Student: How does a binder grip a helical surface where greasy methionines and phenylalanines lie among charged side chains? Our target is a viral A-type inclusion protein from a Flammeovirgaceae bacterium.

Target sequence: MRYIYILFFLISCSNNNDLHLSNVELLDDIMKEHDELMLEMKNIKNIKSSLLEIDGIEEDNETVKNLDIARMSMMNFMKDFSNEFAFDKYPMDKKTHENLEGIDLLQVNNKLNDFKENIDDVSEKFETSLTSGQKILNGID

The starting 83-residue minibinder: MFKVIKVEFDENIEAVFVDVERIVDGEKYIYKFAYDLLSEDLFPSPSGYGSKSQPEGLTSEEIEEVEEIALEAAKKLAEEVKQ

Here is the predicted structure of the unmutated complex.
């Protein structure tokens, strides 16, 4: 019986350290992808503008709407992420990494995984809408 | 004390970016915001390009203060751009 308690305690301690390292890695990945997509925002605008110069293409065009949805999904990601992970809280504030006591590492890990999926979905919307738009522009020449 | 040190319109993103500086015991802290001209909404901008997270936490009252300062600065430039 006592050896069972020792084993569970050791497993719990290892999982906490692994969860923190996972949270840091997830945050770094999310922030890197965010920064890359912010640089791509000009391409969203430029391709939309070029498409609207074509006779018969208007704001209700499916590809134009998908470019707008991609932009909006990026802005909504930034808003939702900053509402959940303020820059003065774990894991955004590196000072909070020095003492993990009282931090629900699993809850944060679950939320960061959800945001990783969200930013990956934004990235797919960027790739799809930009590729479709560029294909239309290339096909008229 | 919070001081606005950058207000910049990005035509490609259609947003105003605001940097607010805070000095505590000789240390500088920069708080970054985005104001989306299309949604007319202000929110903290995540750190860019592998930047370290912000060094010191704010109270709820300080968060409200820095957001009000950033919003006022962003709206002023946004109105100038819309003309």
């Amino acid at each position: 019986m006592r050896y069972i308690y020792i084993l569970f305690f050791l497993i719990s301690c290892s999982n906490n350290n692994d969860l923190h390292l996972s949270n840091v890695e997830l945050l770094d990945d999310i922030m890197k992808e965010h920064d890359e997509l912010m640089l791509e925002m000009k391409n969203i605008k430029n391709i939309k503008s070029s498409l609207l110069e074509i006779d018969g293409i208007e704001e209700d065009n499916e590809t134009v709407k998908n470019l707008d949805i991609a932009r909006m999904s990026m802005m909504n990601f930034m808003k939702d992420f900053s509402n959940e992970f303020a820059f003065d809280k774990y894991p955004m504030d590196k000072k909070t990494h020095e003492n993990l006591e009282g931090i629900d590492l699993l809850q944060v890990n679950n939320k960061l995984n959800d945001f990783k999926e969200n930013i990956d979905d934004v990235s797919e919307k960027f790739e799809t809408s930009l590729t479709s738009g560029q294909k239309i522009l290339n096909g008229i020449d | 004390m919070f001081k606005v040190i950058k207000v910049e319109f990005d035509e490609n993103i259609e947003a105003v970016f605001v940097d607010v500086e805070r000095i505590v015991d000789g240390e500088k802290y920069i708080y970054k915001f985005a104001y989306d001209l299309l949604s007319e909404d202000l929110f903290p901008s995540p750190s860019g390009y592998g930047s370290k997270s912000q060094p010191e936490g704010l109270t709820s009252e300080e968060i409200e203060e820095v957001e009000e300062i950033a919003l006022e600065a962003a709206k002023k430039l946004a109105e100038e751009v819309k003309q």

Tutor: It has to cover the nonpolar patches without stranding the charges beside them. All structures and outcomes here are computed predictions, not measurements.

Student: What does the binder mutation D36A do?

Tutor: D36, in strand 3, forms a salt bridge with the target's R71 and rests against its M75. The candidate ranks far worse than the start and has no reliable pose. Alanine cannot pair with arginine, so that bridge is probably an anchor.

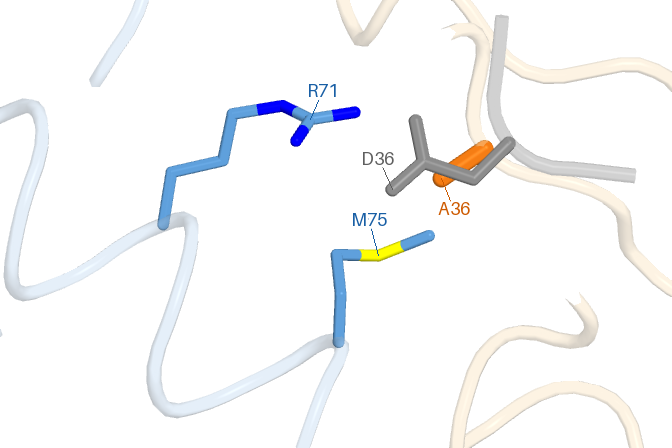
D36A overlaid on the earlier pose near target R71 and M75, with the old side chain gray, the new one orange and target residues blue. In every panel, a dashed line is a polar contact in that particular model; the text goes by what most predictions agree on, which may be fewer bonds.

Student: And E14R, F17L and S53N together?

Tutor: In strand 2, E14 grazes the target's R71 and F17 contacts its M38; loop residue S53 has no stable partner. Predicted binding is far weaker, with no dependable pose. An arginine near R71 could be repelled, though any of these mutations may contribute.

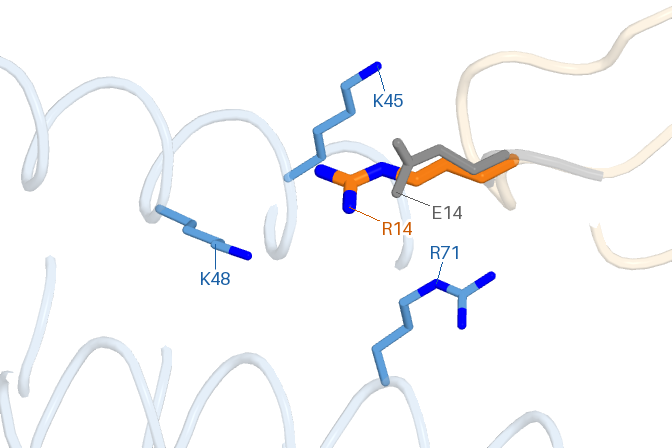
E14R overlaid on the earlier pose, with target K45, K48 and R71.

Student: What about P55K?

Tutor: This loop proline only brushes the target's D93. The candidate ranks better and becomes the running best. K55 just reaches the target's N99, and binder E14 now lies against target K45. Such light contacts don't clearly explain the gain.

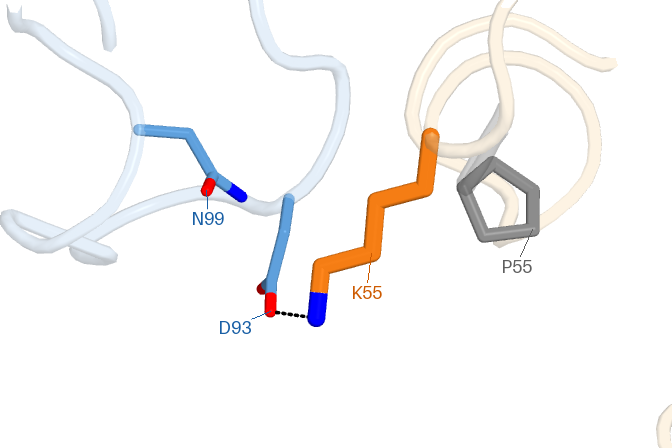
P55K with the old binder overlaid on the new pose, beside target D93 and N99.

Student: Suppose we add E14A and F33Y.

Tutor: E14 has that K45 contact, and F33 in strand 3 touches the target's F87. The pair underperforms badly in silico. Y33 keeps F87, but A14 merely skims R71. Binder N12 takes up contact with K45, while binder E11 loses its backbone hydrogen bond there. Removing an acid from these basic surroundings may hurt, as may the added hydroxyl.

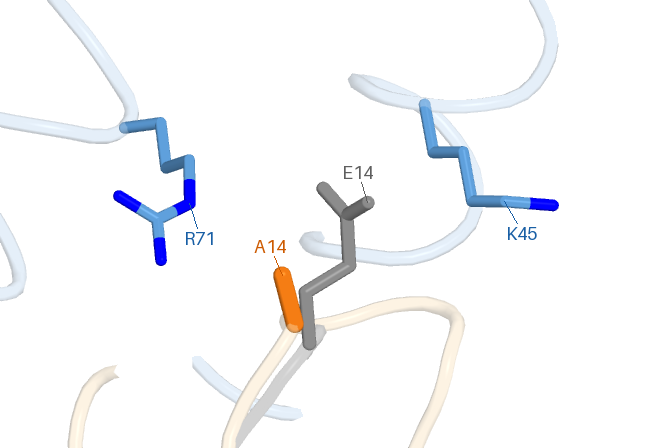
E14A with target K45 and R71.

Student: How do F33D and L38R fare?

Tutor: F33 meets the target's F87, and the binder's loop residue L38 leans on target R71. This is a much poorer predicted binder, and its placement is uncertain. Plausibly, an acid suits the aromatic ring poorly, or the arginines repel.

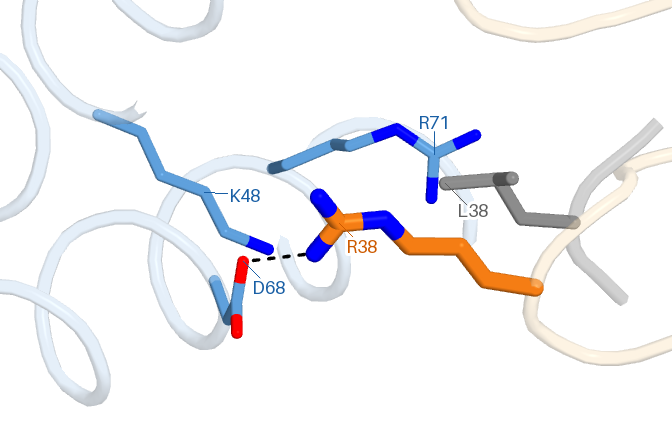
L38R with target K48, D68 and R71.

Student: What happens with I13Y, F43Y and E67M?

Tutor: Loop residue I13 nestles against the target's M38 and M41, its backbone hydrogen-bonded to R71. F43 in strand 4 covers target M78 and K79, and E67 in helix 2 grazes F87. The candidate ranks far worse, without a trustworthy pose. Tyrosine may be too bulky at 13, but that isn't isolated.

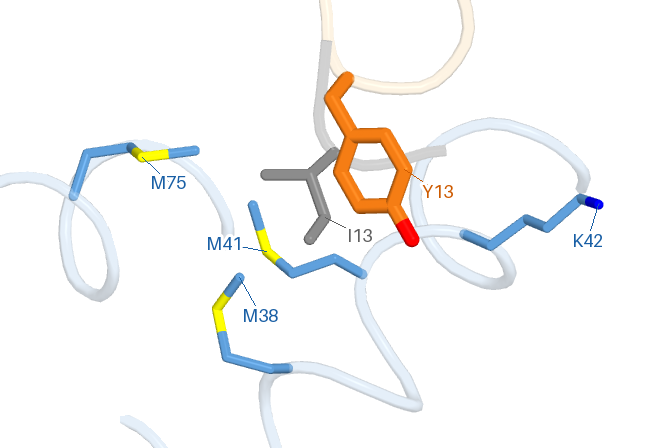
I13Y with target M38, M41, K42 and M75.

Student: And F17Y with D36N?

Tutor: F17 now only skims the target's M38, while D36 holds R71 and M75. Predicted binding falls far below the running best. Y17 still skims M38, but N36 loses the salt bridge and most contact with M75, and binder E11 lets go of K45. Asparagine has aspartate's size without its charge, so, as with D36A, charge seems to matter.

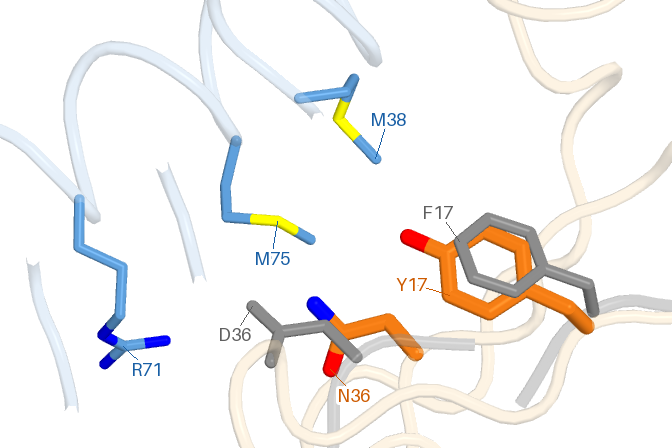
D36N and F17Y with target M38, R71 and M75.

Student: What of I13L and F43I?

Tutor: I13 lies on the target's M38 and M41, and F43 on its M78 and K79. The result ranks much worse. L13 keeps M41 and the backbone bond but loses M38; I43 trades K79 for M75. Binder P46 also loses M78, although E14 gains a salt bridge to K45. Shape probably counts here as well as greasiness.

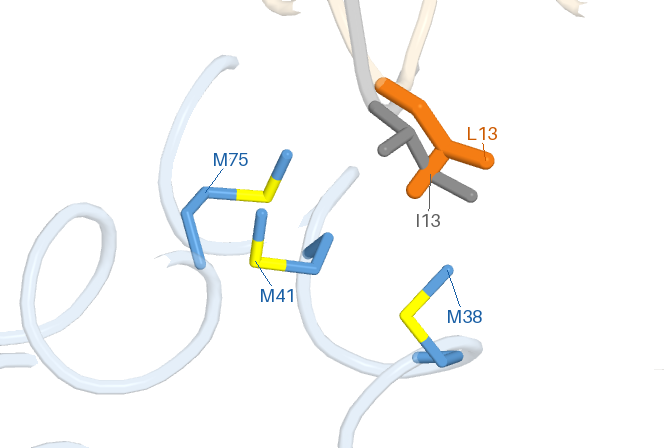
I13L with target M38, M41 and M75.

Student: How about L38I and S47V?

Tutor: L38 rests on the target's R71, and S47 in helix 1 brushes its M31 and H34. In silico, this underperforms by a wide margin. I38 keeps R71, V47 presses on target D35, and binder P44 loses a backbone hydrogen bond to target S82. Valine beside an acid may disturb the fit, though L38I could share the blame.

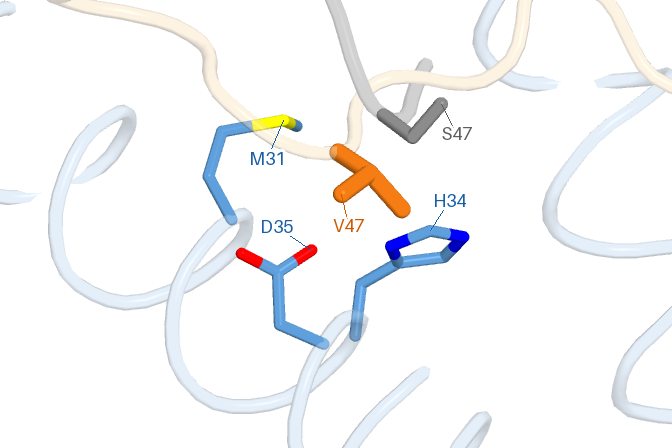
S47V with target M31, H34 and D35.

Student: What do G50R and E67F give?

Tutor: G50 in helix 1 hardly reaches the target's M92, and E67 hardly reaches its F87. The candidate is a better predicted binder, so both mutations join the running best. R50 lies along target M31 and forms a salt bridge with D35, while F67 settles against F87. Each offers complementary chemistry, so either or both may help.

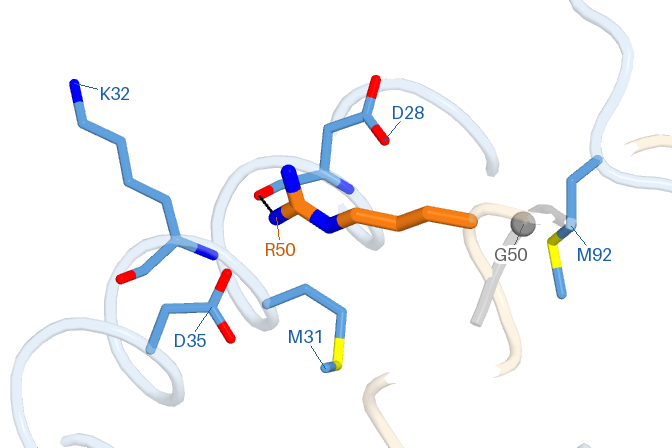
G50R with target D28, M31, K32, D35 and M92.

Student: And Y31Q with F43L?

Tutor: The binder's Y31, in strand 3, contacts the target's F87, and F43 covers its M78 and K79. Predicted binding is much weaker. Q31 retains F87, but L43 exchanges M78 for M75, and binder D36 loses M75. As with F43I, a smaller side chain may not replace the ring.

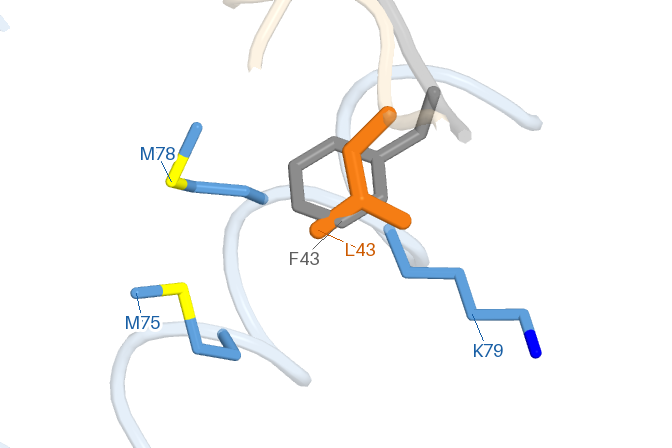
F43L with target M75, M78 and K79.

Student: What follows from A34G and L58Y?

Tutor: A34 in strand 3 grazes the target's M78, and loop residue L58 sits against its F87. This ranks worse. G34 has no lasting contact, Y58 keeps F87, binder F43 gains M75, and R50 loses target M31. Glycine might loosen the strand, but the contacts leave the cause open.

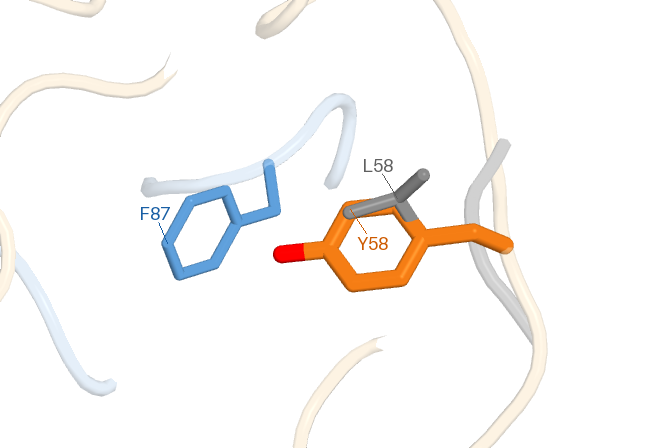
L58Y with target F87.

Student: Consider I13V, Y31R and G57P.

Tutor: I13 contacts the target's M38, M41 and R71, Y31 meets its F87, and loop residue G57 has no regular partner. The candidate outperforms the running best in silico and replaces it. V13 preserves isoleucine's contacts, R31 keeps F87 and adds a salt bridge to target D88, and P57 brushes D88. R50 loses target M31. The new bridge is a plausible reason, though the mutations come together.

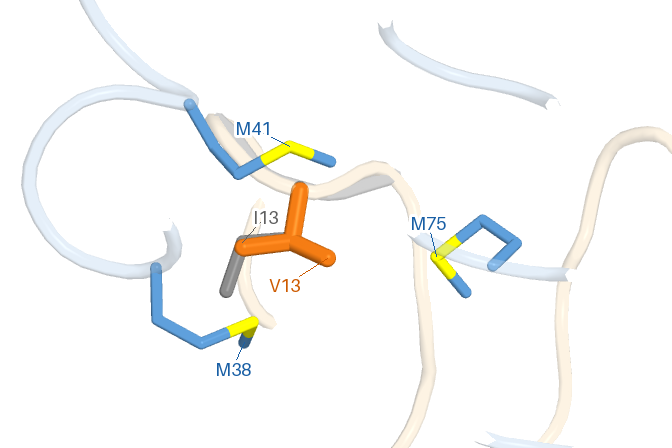
I13V with target M38, M41 and M75.

Student: What about P46R, R50K and F67I?

Tutor: P46 in helix 1 tucks among the target's M31, H34, M78 and F81; R50 pairs with its D35, and F67 touches its F87. The candidate ranks far worse. R46 keeps M31 and bridges to D35 but leaves the rest of that pocket, while K50 and I67 lose steady contact. The new bridge apparently cannot repay those losses.

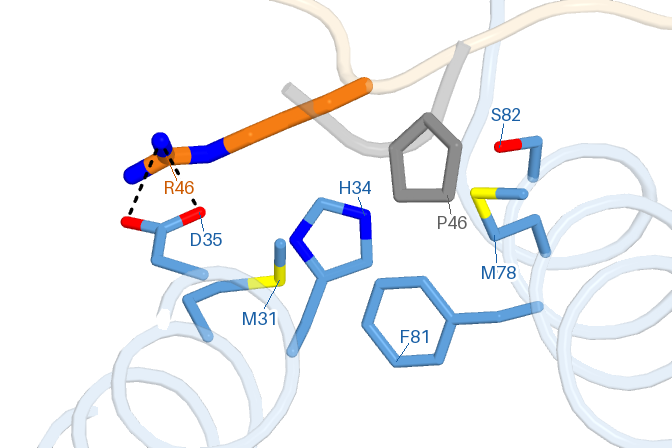
P46R with target M31, H34, D35, M78, F81 and S82.

Student: And S47A alone?

Tutor: S47 only skims the target's M31. Predicted binding is about the same, and the running best keeps serine. A47 makes no persistent contact, suggesting that the hydroxyl contributes little.

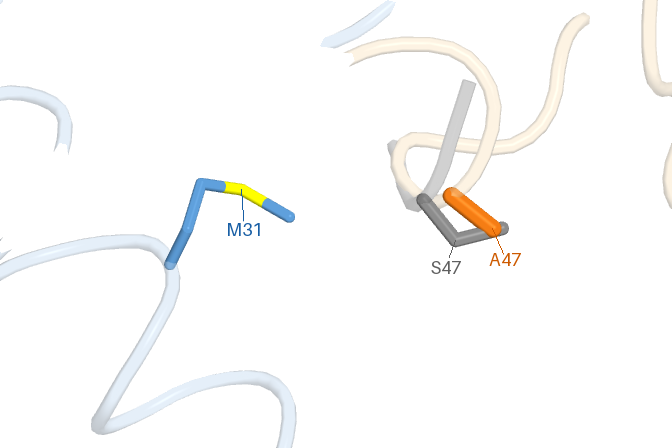
S47A with target M31.

Student: How do V13E and R50Y turn out?

Tutor: V13 sits on the target's M38 and M41 with its backbone bonded to R71, and R50 pairs with D35. This is a far poorer predicted binder. The pose shifts; E13 keeps valine's contacts, but Y50 finds no stable partner. A charge against methionines and the missing salt bridge could both be costly.

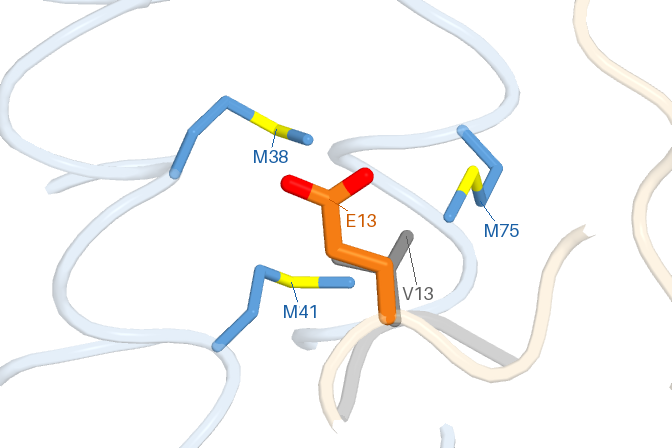
V13E with target M38, M41 and M75.

Student: What does F43Y do by itself?

Tutor: F43 covers the target's M78 and K79. The candidate ranks worse. Y43 keeps both, and binder S53 even gains contact with target P91 and a backbone hydrogen bond to D93. The contacts don't explain the drop; perhaps the hydroxyl is costly to bury.

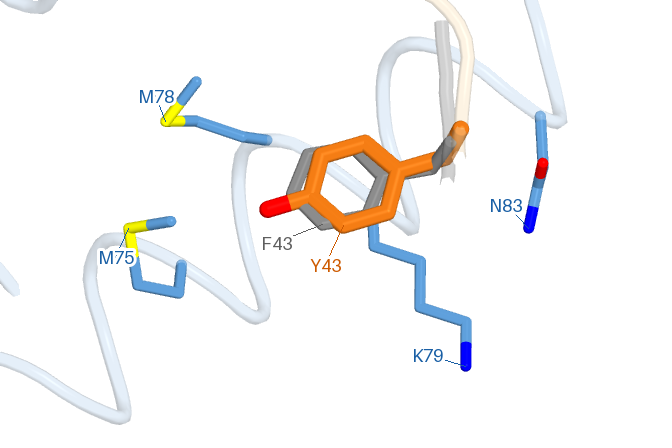
F43Y with target M75, M78, K79 and N83.

Student: And D36P, R50Y and I63M?

Tutor: D36 holds the target's R71 and M75, R50 pairs with its D35, and I63 in helix 2 grazes its F87. Predicted binding is far weaker. In a shifted pose, P36 touches M75 and M78, and M63 still grazes F87. Y50 spreads over target L27, M31, F81, F85 and M92, hydrogen-bonding to the F85 backbone. Despite other new contacts, both salt bridges vanish, as do binder V13's bond to R71, E14's contact with K45 and R31's with F87. Extra nonpolar contact seemingly cannot replace them.

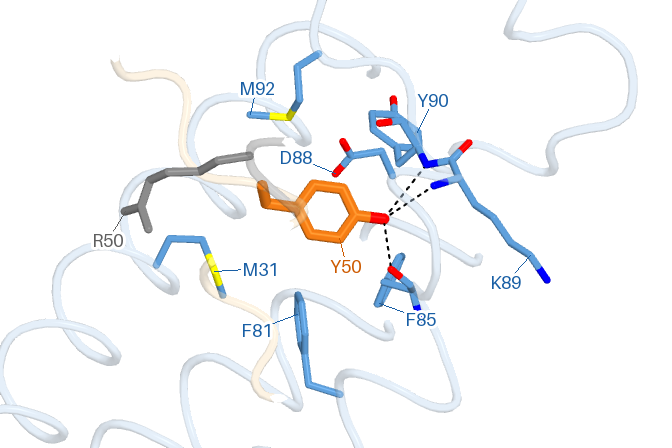
R50Y with target M31, F81, F85, D88, K89, Y90 and M92.

Student: Which design is best overall?

Tutor: The one carrying P55K, G50R, E67F, I13V, Y31R and G57P. It ranks far better than the start, with a confidently predicted interface.

Its sequence: MFKVIKVEFDENVEAVFVDVERIVDGEKYIRKFAYDLLSEDLFPSPSGYRSKSQKEPLTSEEIEEVFEIALEAAKKLAEEVKQ

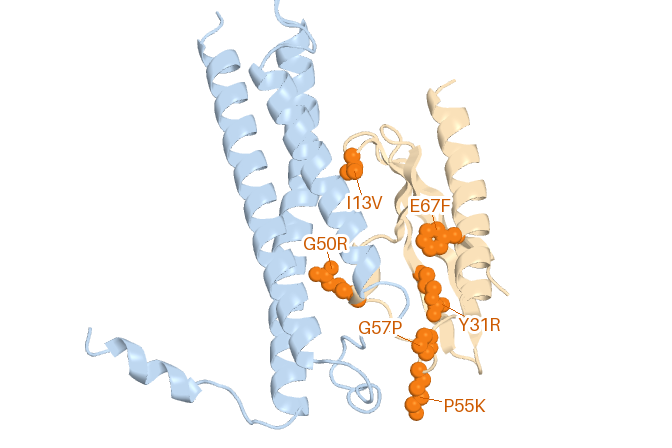
The final complex, with the target pale blue, the binder pale orange and side chains that differ from the start as orange spheres.

Student: So what does this target want from a binder?

Tutor: The predictions favor well-fitted nonpolar side chains flanked by matched charges. That means valine or isoleucine at binder position 13 for the target's M38 and M41, phenylalanine at 43 for M78 and K79, and proline at 46 for the pocket by H34 and F81. Binder F33, P44, L58 and F67 surround target F87, and Y49 covers L27, M31 and M92.

They also favor binder acids at 36 and 14 for the target's R71 and at 41 for K79, with arginines at 31 and 50 for its D88 and D35. They disfavor removing the charge at 36 or adding a hydroxyl at 43. Less certainly, since those mutations come in groups, they argue against bulk or charge at 13, smaller side chains at 43, positive charge near R71, and trading established salt bridges for more nonpolar contact.